Side-chain replacements in a minibinder against a GatB/Yqey domain protein

The target is a GatB/Yqey domain protein from Acidobacteriaceae.

Target sequence: MSEPGALETLISQQIVTAMKAHDADRTGALRLIKNALKNKSIEKRAPLTQAEGEQTLASMIKQRRDSIEQFSKGNRPDLVAKEQAEIVIIEEFLPKALDEAGLAALVSEALAELEGSLGHKPTQKEIGPAMKAVQGKLQAASLRADGRAVSELVKKALAG

Starting minibinder: SREEEIRLFFAELRRAPEAFFALFDEFFDRLEERAPGGGGDAYQFIQNARRRFQIFFIDVTQALRAAQDELLRRLRR

Predicted structure:
Amino acid sequence: MSEPGALETLISQQIVTAMKAHDADRTGALRLIKNALKNKSIEKRAPLTQAEGEQTLASMIKQRRDSIEQFSKGNRPDLVAKEQAEIVIIEEFLPKALDEAGLAALVSEALAELEGSLGHKPTQKEIGPAMKAVQGKLQAASLRADGRAVSELVKKALAG
Amino acid sequence: SREEEIRLFFAELRRAPEAFFALFDEFFDRLEERAPGGGGDAYQFIQNARRRFQIFFIDVTQALRAAQDELLRRLRR
């Protein structure tokens, strides 16, 4: 496990590297990441764990995806492109996303384990425990998956 | 719709304090280059100023979120 504050330190180091490379767009995006991590650290009153830092980055991506939806509706492709470019940079600091086949397999495994614990096949009534089980397995494996994709796969599996 | 206009407005408005923060963060980096060495009076002044600006940007960001949420809530009545 990385020391608390390690992600914050890495971002500060990456800013210096990007500045020396004269990469203004990357430098700007990295300073946004620095700001978000600092805000969260101030709110916590302590350095962030790796997991807390990654959650902060995930929240930044979600906000940018929400903004892209609004900018698309408002016919602002210039702003869509800026948000997308920032997401690409933020994703460099997150674990690799599990592909669709891998996620489906993980969801199936989590639901099989939940079934063993419950003593019956999980139904839609168990969507909460099912989501928790899947998230627990993702975290244990240090994997990331889109929350909407996870939710859709779990709901689909429980409907079957 | 009015809700879509509000969401579009605040999506763009959110970018302004972010851009402003990046400018100030770079400015403070330059000031630190001119006052090397931890613990000096100038260095401590720069760090205190940086912290005050960081808190300001947190406050602005939170105020924008609250304003958007309140406006959308009132519009849905």
């Amino acid at each position: 496990m990385s020391e608390p504050g390690a992600l914050e330190t890495l971002i500060s180091q990456q800013i210096v590297t990007a500045m020396k490379a004269h990469d203004a767009d990357r430098t700007g995006a990295l300073r946004l990441i620095k700001n978000a991590l600092k805000n969260k650290s101030i709110e916590k009153r302590a350095p962030l764990t790796q997991a807390e830092g990654e959650q902060t980055l995930a929240s930044m991506i979600k906000q940018r995806r929400d903004s892209i939806e609004q900018f698309s509706k408002g016919n602002r492709p210039d702003l869509v492109a800026k948000e997308q470019a920032e997401i690409v940079i933020i994703e460099e600091f997150l674990p690799k996303a599990l592909d669709e086949a891998g996620l489906a397999a993980l969801v199936s495994e989590a639901l099989a384990e939940l079934e063993g614990s419950l003593g019956h096949k999980p139904t839609q009534k168990e969507i909460g425990p099912a989501m928790k089980a899947v998230q627990g397995k993702l975290q244990a494996a240090s994997l990331r998956a889109d929350g909407r994709a996870v939710s859709e796969l779990v709901k689909k599996a429980l409907a079957g | 719709s009015r809700e879509e206009e509000i969401r579009l407005f605040f999506a763009e408005l959110r970018r302004a304090p972010e851009a402003f923060f990046a400018l100030f963060d770079e400015f403070f980096d330059r000031l630190e280059e001119r006052a090397p060495g931890g613990g000096g009076d100038a260095y401590q002044f720069i760090q205190n100023a940086r912290r005050r600006f960081q808190i300001f940007f947190i406050d602005v960001t939170q105020a924008l979120r609250a304003a958007q949420d309140e406006l959308l809530r009132r519009l849905r009545r």

All structures and effects on binding described here are computed predictions, not measurements.

The first variant is Ala22Pro, in the binder's first helix, where alanine rests against the target's Arg31. Carrying Ala22Pro, the binder is predicted to bind about as well as the starting design, which remains the baseline. Proline keeps that contact and adds the target's Gly28, while other contacts come and go. The extra packing may offset proline's usual cost in a helix.

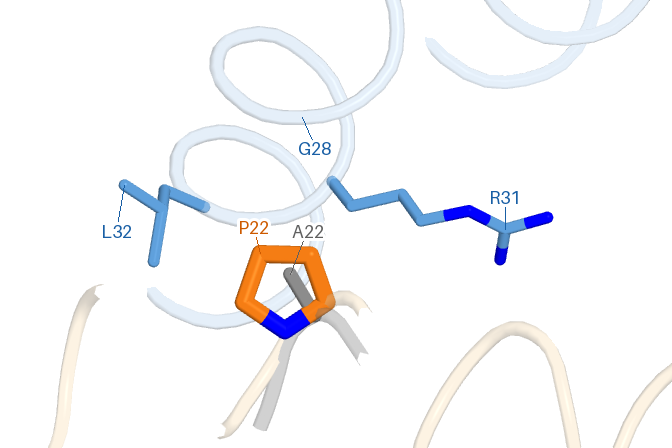
Ala22Pro beside the target's Gly28, Arg31 and Leu32, with the old side chain in gray, the new one in orange and target residues in blue. In every panel, a dashed line is a polar contact in that particular model; the text follows the consensus of the predictions, so the two can differ.

Ala11Ile enlarges a first-helix residue that sits against the target's Ser67 and Phe71. In the model, it seems to hurt binding severely. Isoleucine retains these neighbors and reaches Gln70, but the binder's Arg14 loses its hold on the target's Gln63 and Ser67. A bulky, branched side chain probably wedges the helix away from a surface that alanine fits closely.

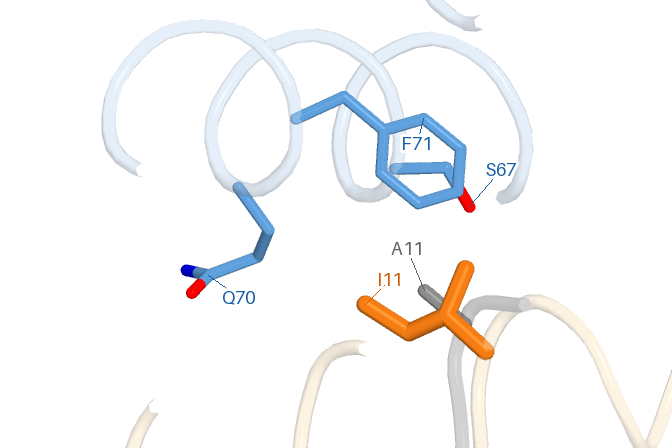
Ala11Ile with the target's Ser67, Gln70 and Phe71.

Glu12Thr replaces a glutamate that lies against the target's Phe71 and Leu79 and forms a salt bridge with its Arg76. The binder with Glu12Thr is predicted to match the baseline. Threonine only grazes Phe71 and the bridge is gone, so that pairing appears dispensable, perhaps because water competes well for exposed charges.

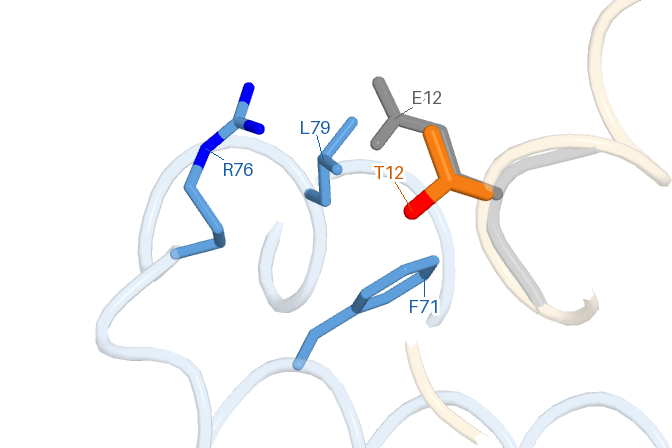
Glu12Thr with the target's Phe71, Arg76 and Leu79.

Arg15Asn alters a first-helix residue that leans on the target's Phe71 and pairs with its Glu83 and Glu86. Compared with the baseline, it is predicted to reduce affinity sharply. The model cannot place this variant reliably, so its contacts are unknown. Short, neutral asparagine presumably cannot both cover the aromatic ring and satisfy the acidic pair.

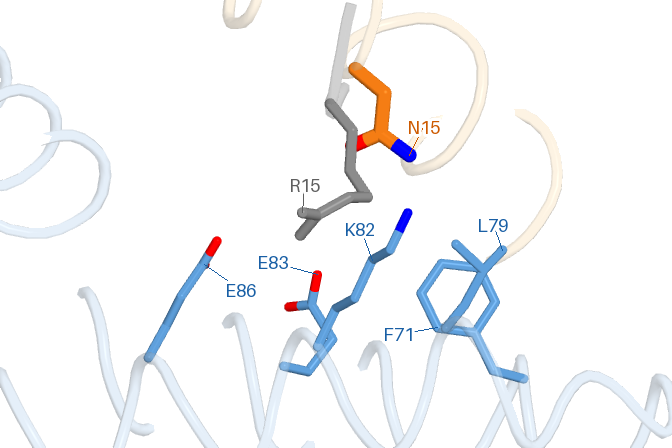
Arg15Asn, laid onto the baseline's pose, with the target's Phe71, Leu79, Lys82, Glu83 and Glu86.

Leu8Arg puts a charge where the binder's leucine nestles against the target's Phe71 and Gly74. With this replacement, the binder is expected to bind far worse than the baseline. Again no dependable arrangement of the complex emerges. A likely reason is that arginine suits this nonpolar patch poorly, especially with the target's Lys73 and Arg76 nearby.

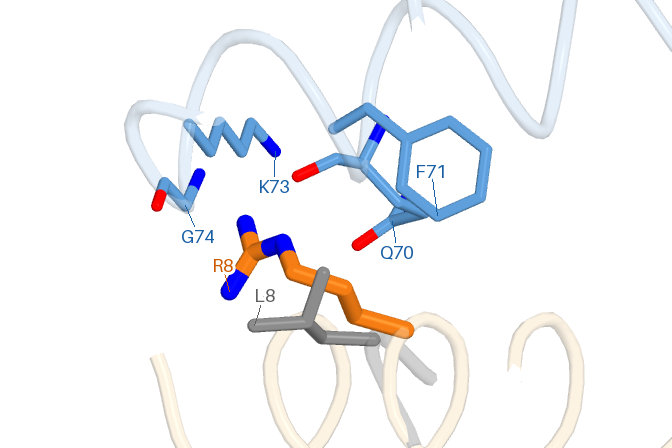
Leu8Arg, laid onto the baseline's pose, with the target's Gln70, Phe71, Lys73 and Gly74.

Ala22Val returns to the alanine beside the target's Arg31. In the prediction it seems to help binding, and it becomes the baseline. Valine touches the target's Gly28 and Leu32 as well as Arg31, although some packing elsewhere is lost. It probably fills a shallow nonpolar site more fully than alanine does, without proline's backbone constraint.

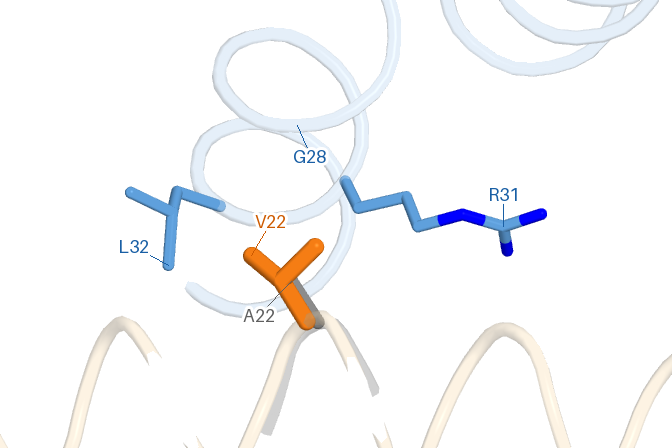
Ala22Val with the target's Gly28, Arg31 and Leu32.

Glu18Met removes a first-helix charge that pairs with the target's Arg64 but also lies near its Glu86, on a side chain resting against its Leu32. The binder with Glu18Met is computed to perform like the baseline. Methionine keeps only the Leu32 contact. Nonpolar packing and relief from repulsion may together make up for the lost salt bridge.

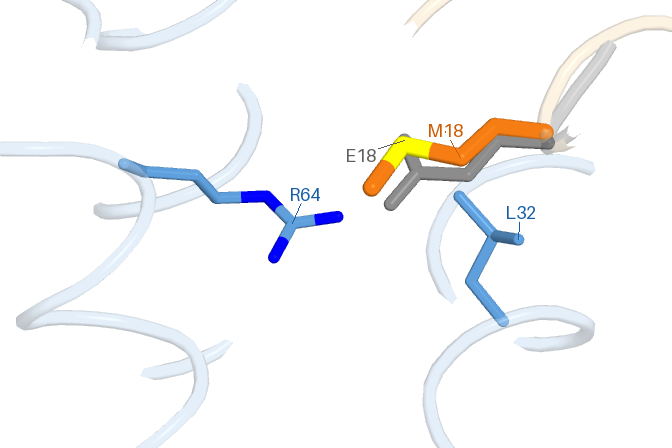
Glu18Met with the target's Leu32 and Arg64.

Gly38Arg falls in the loop between the binder's helices, where glycine has no lasting contact with the target. It is predicted to preserve the baseline's affinity. Arginine makes no lasting contact either, and probably stays in solvent.

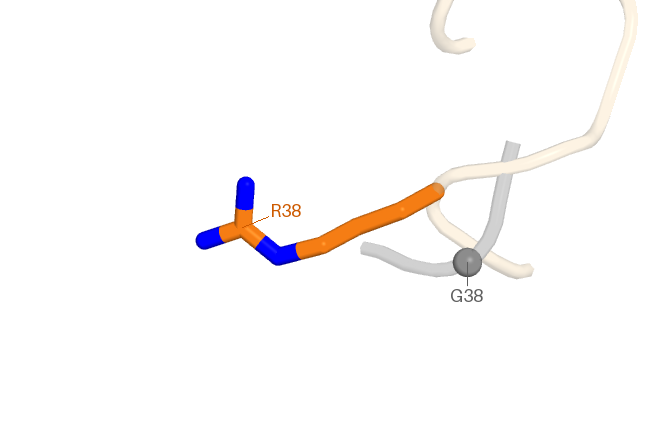
Gly38Arg, with no target residue close enough to be drawn.

Val22Glu introduces an acid where the binder's valine meets the target's Gly28, Arg31 and Leu32. Carrying it, the binder is predicted to bind worse than the baseline. Glutamate still touches Gly28 and Leu32, but loses Arg31 and forms no salt bridge with it. Despite the neighboring positive charge, the site appears to prefer compact nonpolar side chains.

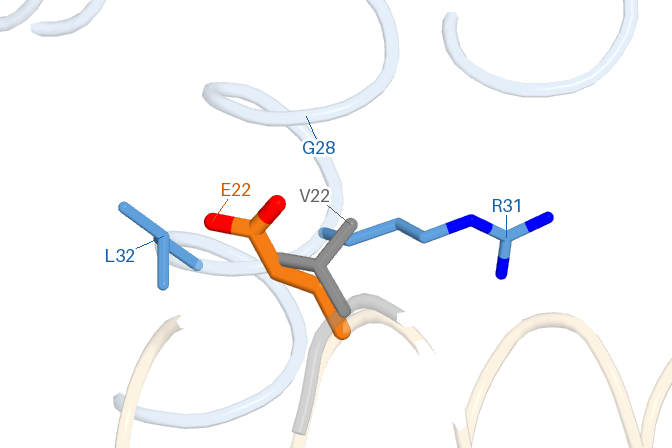
Val22Glu with the target's Gly28, Arg31 and Leu32.

Arg51His changes a second-helix residue that has no persistent partner on the target. As modelled, it seems to help binding, and the baseline becomes Ala22Val/Arg51His. Histidine settles against the target's Ile42, while the binder's Asp25 and Gln54 regain packing with the target's Lys34 and Lys38, respectively. A compact, mostly neutral ring may suit this lysine-rich helix better than a long cation does.

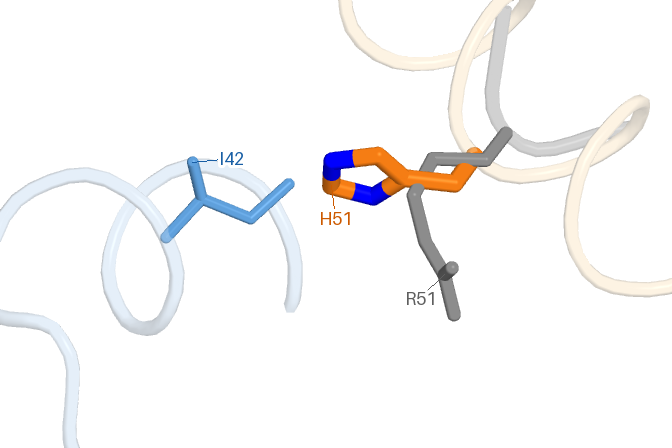
Arg51His with the target's Ile42.

Arg7Lys exchanges one basic residue for another early in the first helix, next to the target's Gln70. The binder with Arg7Lys is expected to match the baseline. Lysine makes the same contact, which suggests that arginine's guanidinium group is not needed here.

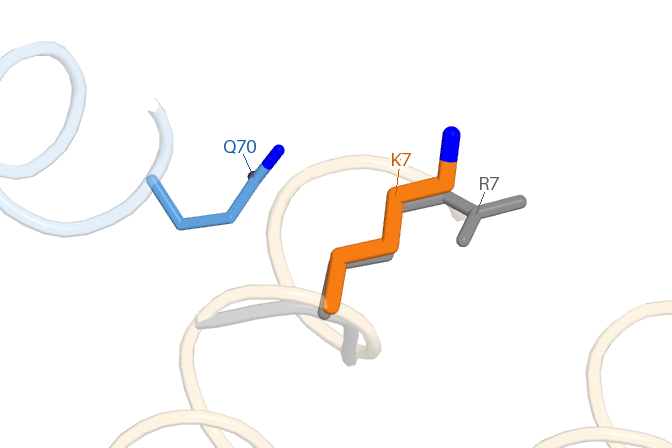
Arg7Lys with the target's Gln70.

Glu4Asp shortens an acid near the binder's N-terminus that only brushes the target's Gln70 and Lys73. It is predicted to leave affinity about where it was. Aspartate forms a salt bridge with Lys73, while the binder's Leu8 slips off the target's Gly74. The changes may cancel, or a bridge at the rim may simply be worth little.

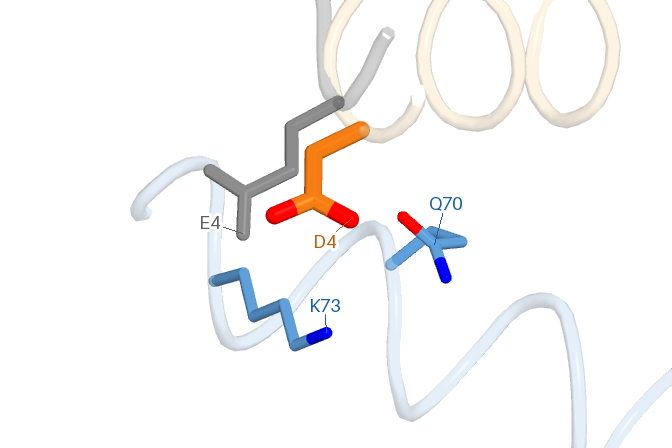
Glu4Asp with the target's Gln70 and Lys73.

Gln44Arg adds a charge at a second-helix position with no regular target contact. Carrying it, the binder is predicted to bind much like the baseline. Arginine finds no partner either. The binder's His51 loses touch with the target's Ile42, so that contact alone may not account for the benefit of histidine.

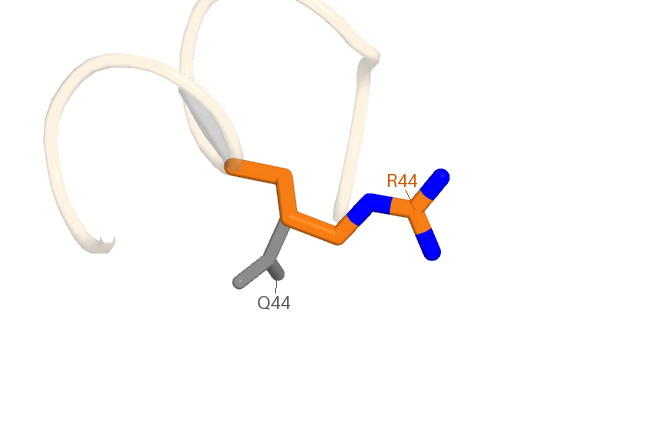
Gln44Arg, with no target residue close enough to be drawn.

Gly38Ile revisits the loop glycine, which lies clear of the target. In the model, it seems to hurt binding badly. Isoleucine also stays clear, yet the binder's Leu8, Ala11 and Arg14 lose contact with the target's Gly74, Ser67 and Gln63, respectively. Local contacts do not explain this. Since arginine is tolerated, glycine itself is not required, but a branched hydrophobic residue might distort the loop and shift the helices.

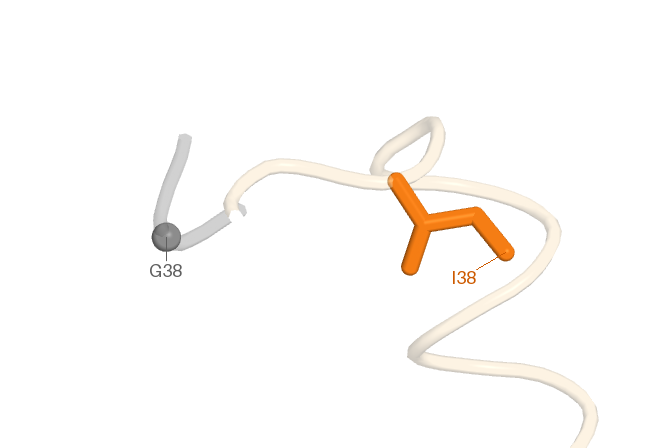
Gly38Ile, with the old binder laid onto the new pose and no target residue close enough to be drawn.

Glu18Gln neutralizes the binder glutamate that touches the target's Leu32, pairs with its Arg64 and lies near its Glu86. The binder with Glu18Gln is predicted to underperform the baseline. Glutamine keeps Leu32 and hydrogen-bonds to Arg64, while the binder's Arg14 loses the target's Gln63 and Glu83. Because methionine is tolerated, loss of charge cannot be the whole reason. Glutamine may offer neither glutamate's ion pair nor methionine's nonpolar surface.

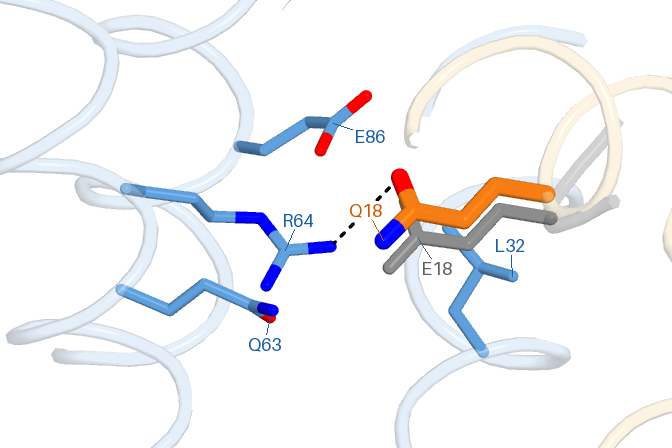
Glu18Gln with the target's Leu32, Gln63, Arg64 and Glu86.

Arg15Ala truncates the binder arginine, which in this baseline lies along the target's Phe71 and Lys82 and bridges to its Glu83 and Glu86. It is predicted to reduce affinity greatly. Alanine holds no steady contact, and packing by the binder's Ala11, Glu12 and Asp25 also thins. Together with the asparagine result, this suggests that arginine's reach and charge anchor the first helix.

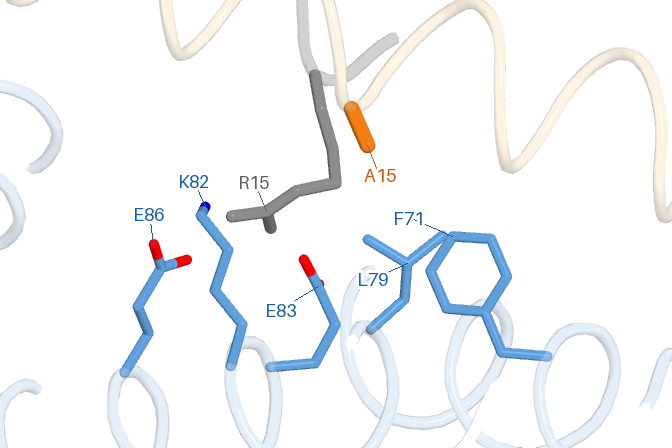
Arg15Ala with the target's Phe71, Leu79, Lys82, Glu83 and Glu86.

Leu64Ile swaps isomers at a second-helix position that does not engage the target. With it, the binder is expected to bind about as well as the baseline. Isoleucine does not engage the target either, and the binder's Glu12 and Arg15 lose some packing without evident cost. The similar size and character of the two residues probably preserve the fold.

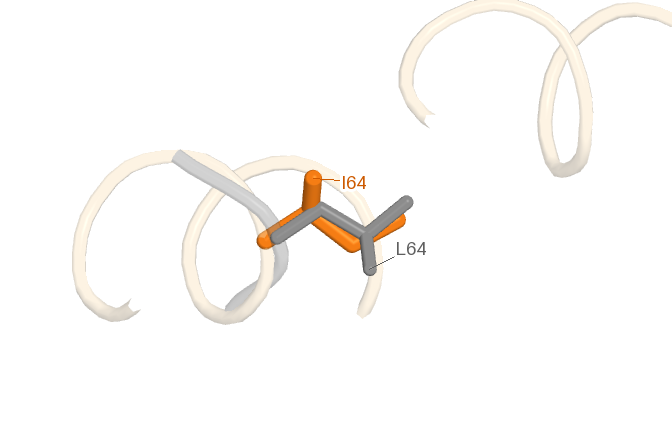
Leu64Ile, with no target residue close enough to be drawn.

Arg14Asn replaces a first-helix arginine that touches the target's Gln63 and pairs with its Glu83, but also sits near its like-charged Arg64. In the prediction, it seems neutral for binding. Asparagine has no stable partner, so attraction and repulsion may have been roughly balanced. The binder's Arg14 thus appears far less important than Arg15, and its lost contacts in other variants may be signs of a shifted helix more than causes of weaker predicted binding.

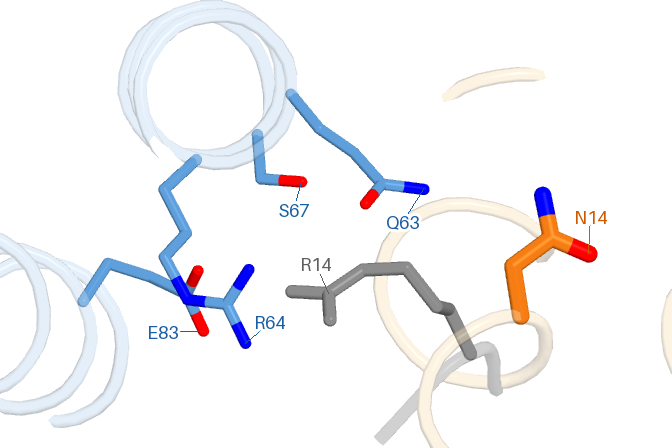
Arg14Asn with the target's Gln63, Arg64, Ser67 and Glu83.

Arg50Asp reverses a second-helix charge that lies near the target's like-charged Lys34. The binder with Arg50Asp is predicted to fall short of the baseline. Aspartate removes the repulsion and forms a salt bridge with the target's Lys38, so the contacts do not explain the loss. Its poor helix-forming tendency is one possible cause.

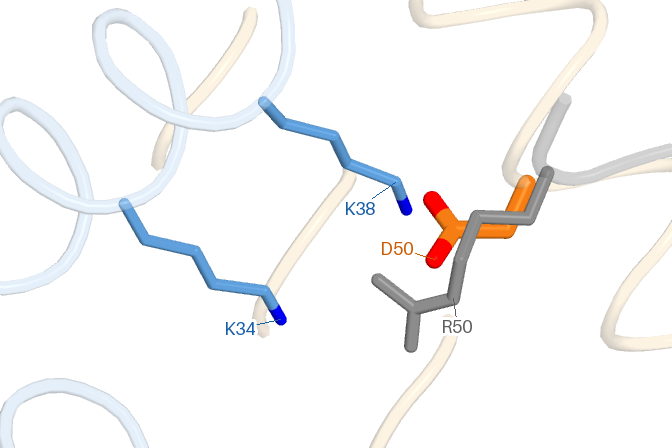
Arg50Asp with the target's Lys34 and Lys38.

The best design overall is Ala22Val/Arg51His, which is predicted to bind better than the starting design and has a confidently modelled interface.

Final minibinder: SREEEIRLFFAELRRAPEAFFVLFDEFFDRLEERAPGGGGDAYQFIQNARHRFQIFFIDVTQALRAAQDELLRRLRR

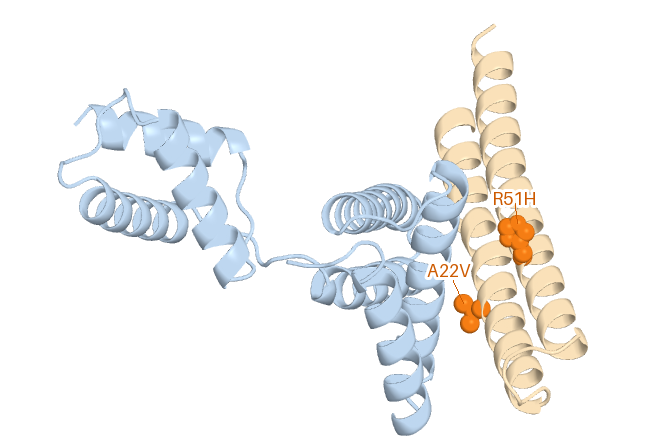
The whole final complex, with the target in pale blue, the binder in pale orange and the side chains that differ from the start as orange spheres.

The predictions favor a binder whose first helix fits closely around the target's Phe71. That calls for nonpolar leucine at binder position 8, small alanine at 11, and arginine at 15 to reach the target's Glu83 and Glu86. Further along, they favor valine at 22 against the target's Gly28, Arg31 and Leu32, and either glutamate or methionine at 18. On the second helix, they prefer histidine to arginine at 51, beside the target's Ile42. The binder's Asp25 and Asp29 pair with the target's Arg31, and its Gln54 hydrogen-bonds to the target's Asn35 and Asn39, but these positions are untested.

The predictions disfavor arginine at binder position 8, branched bulk at 11, short neutral residues at 15, glutamine at 18, glutamate at 22, isoleucine at loop position 38 and aspartate at 50. Positions 4, 7, 12, 14, 44 and 64 tolerate the replacements tried. Apart from the anchoring arginine at 15, a good steric and nonpolar fit appears to matter more than salt bridges, which can be lost without predicted cost or gained without predicted benefit.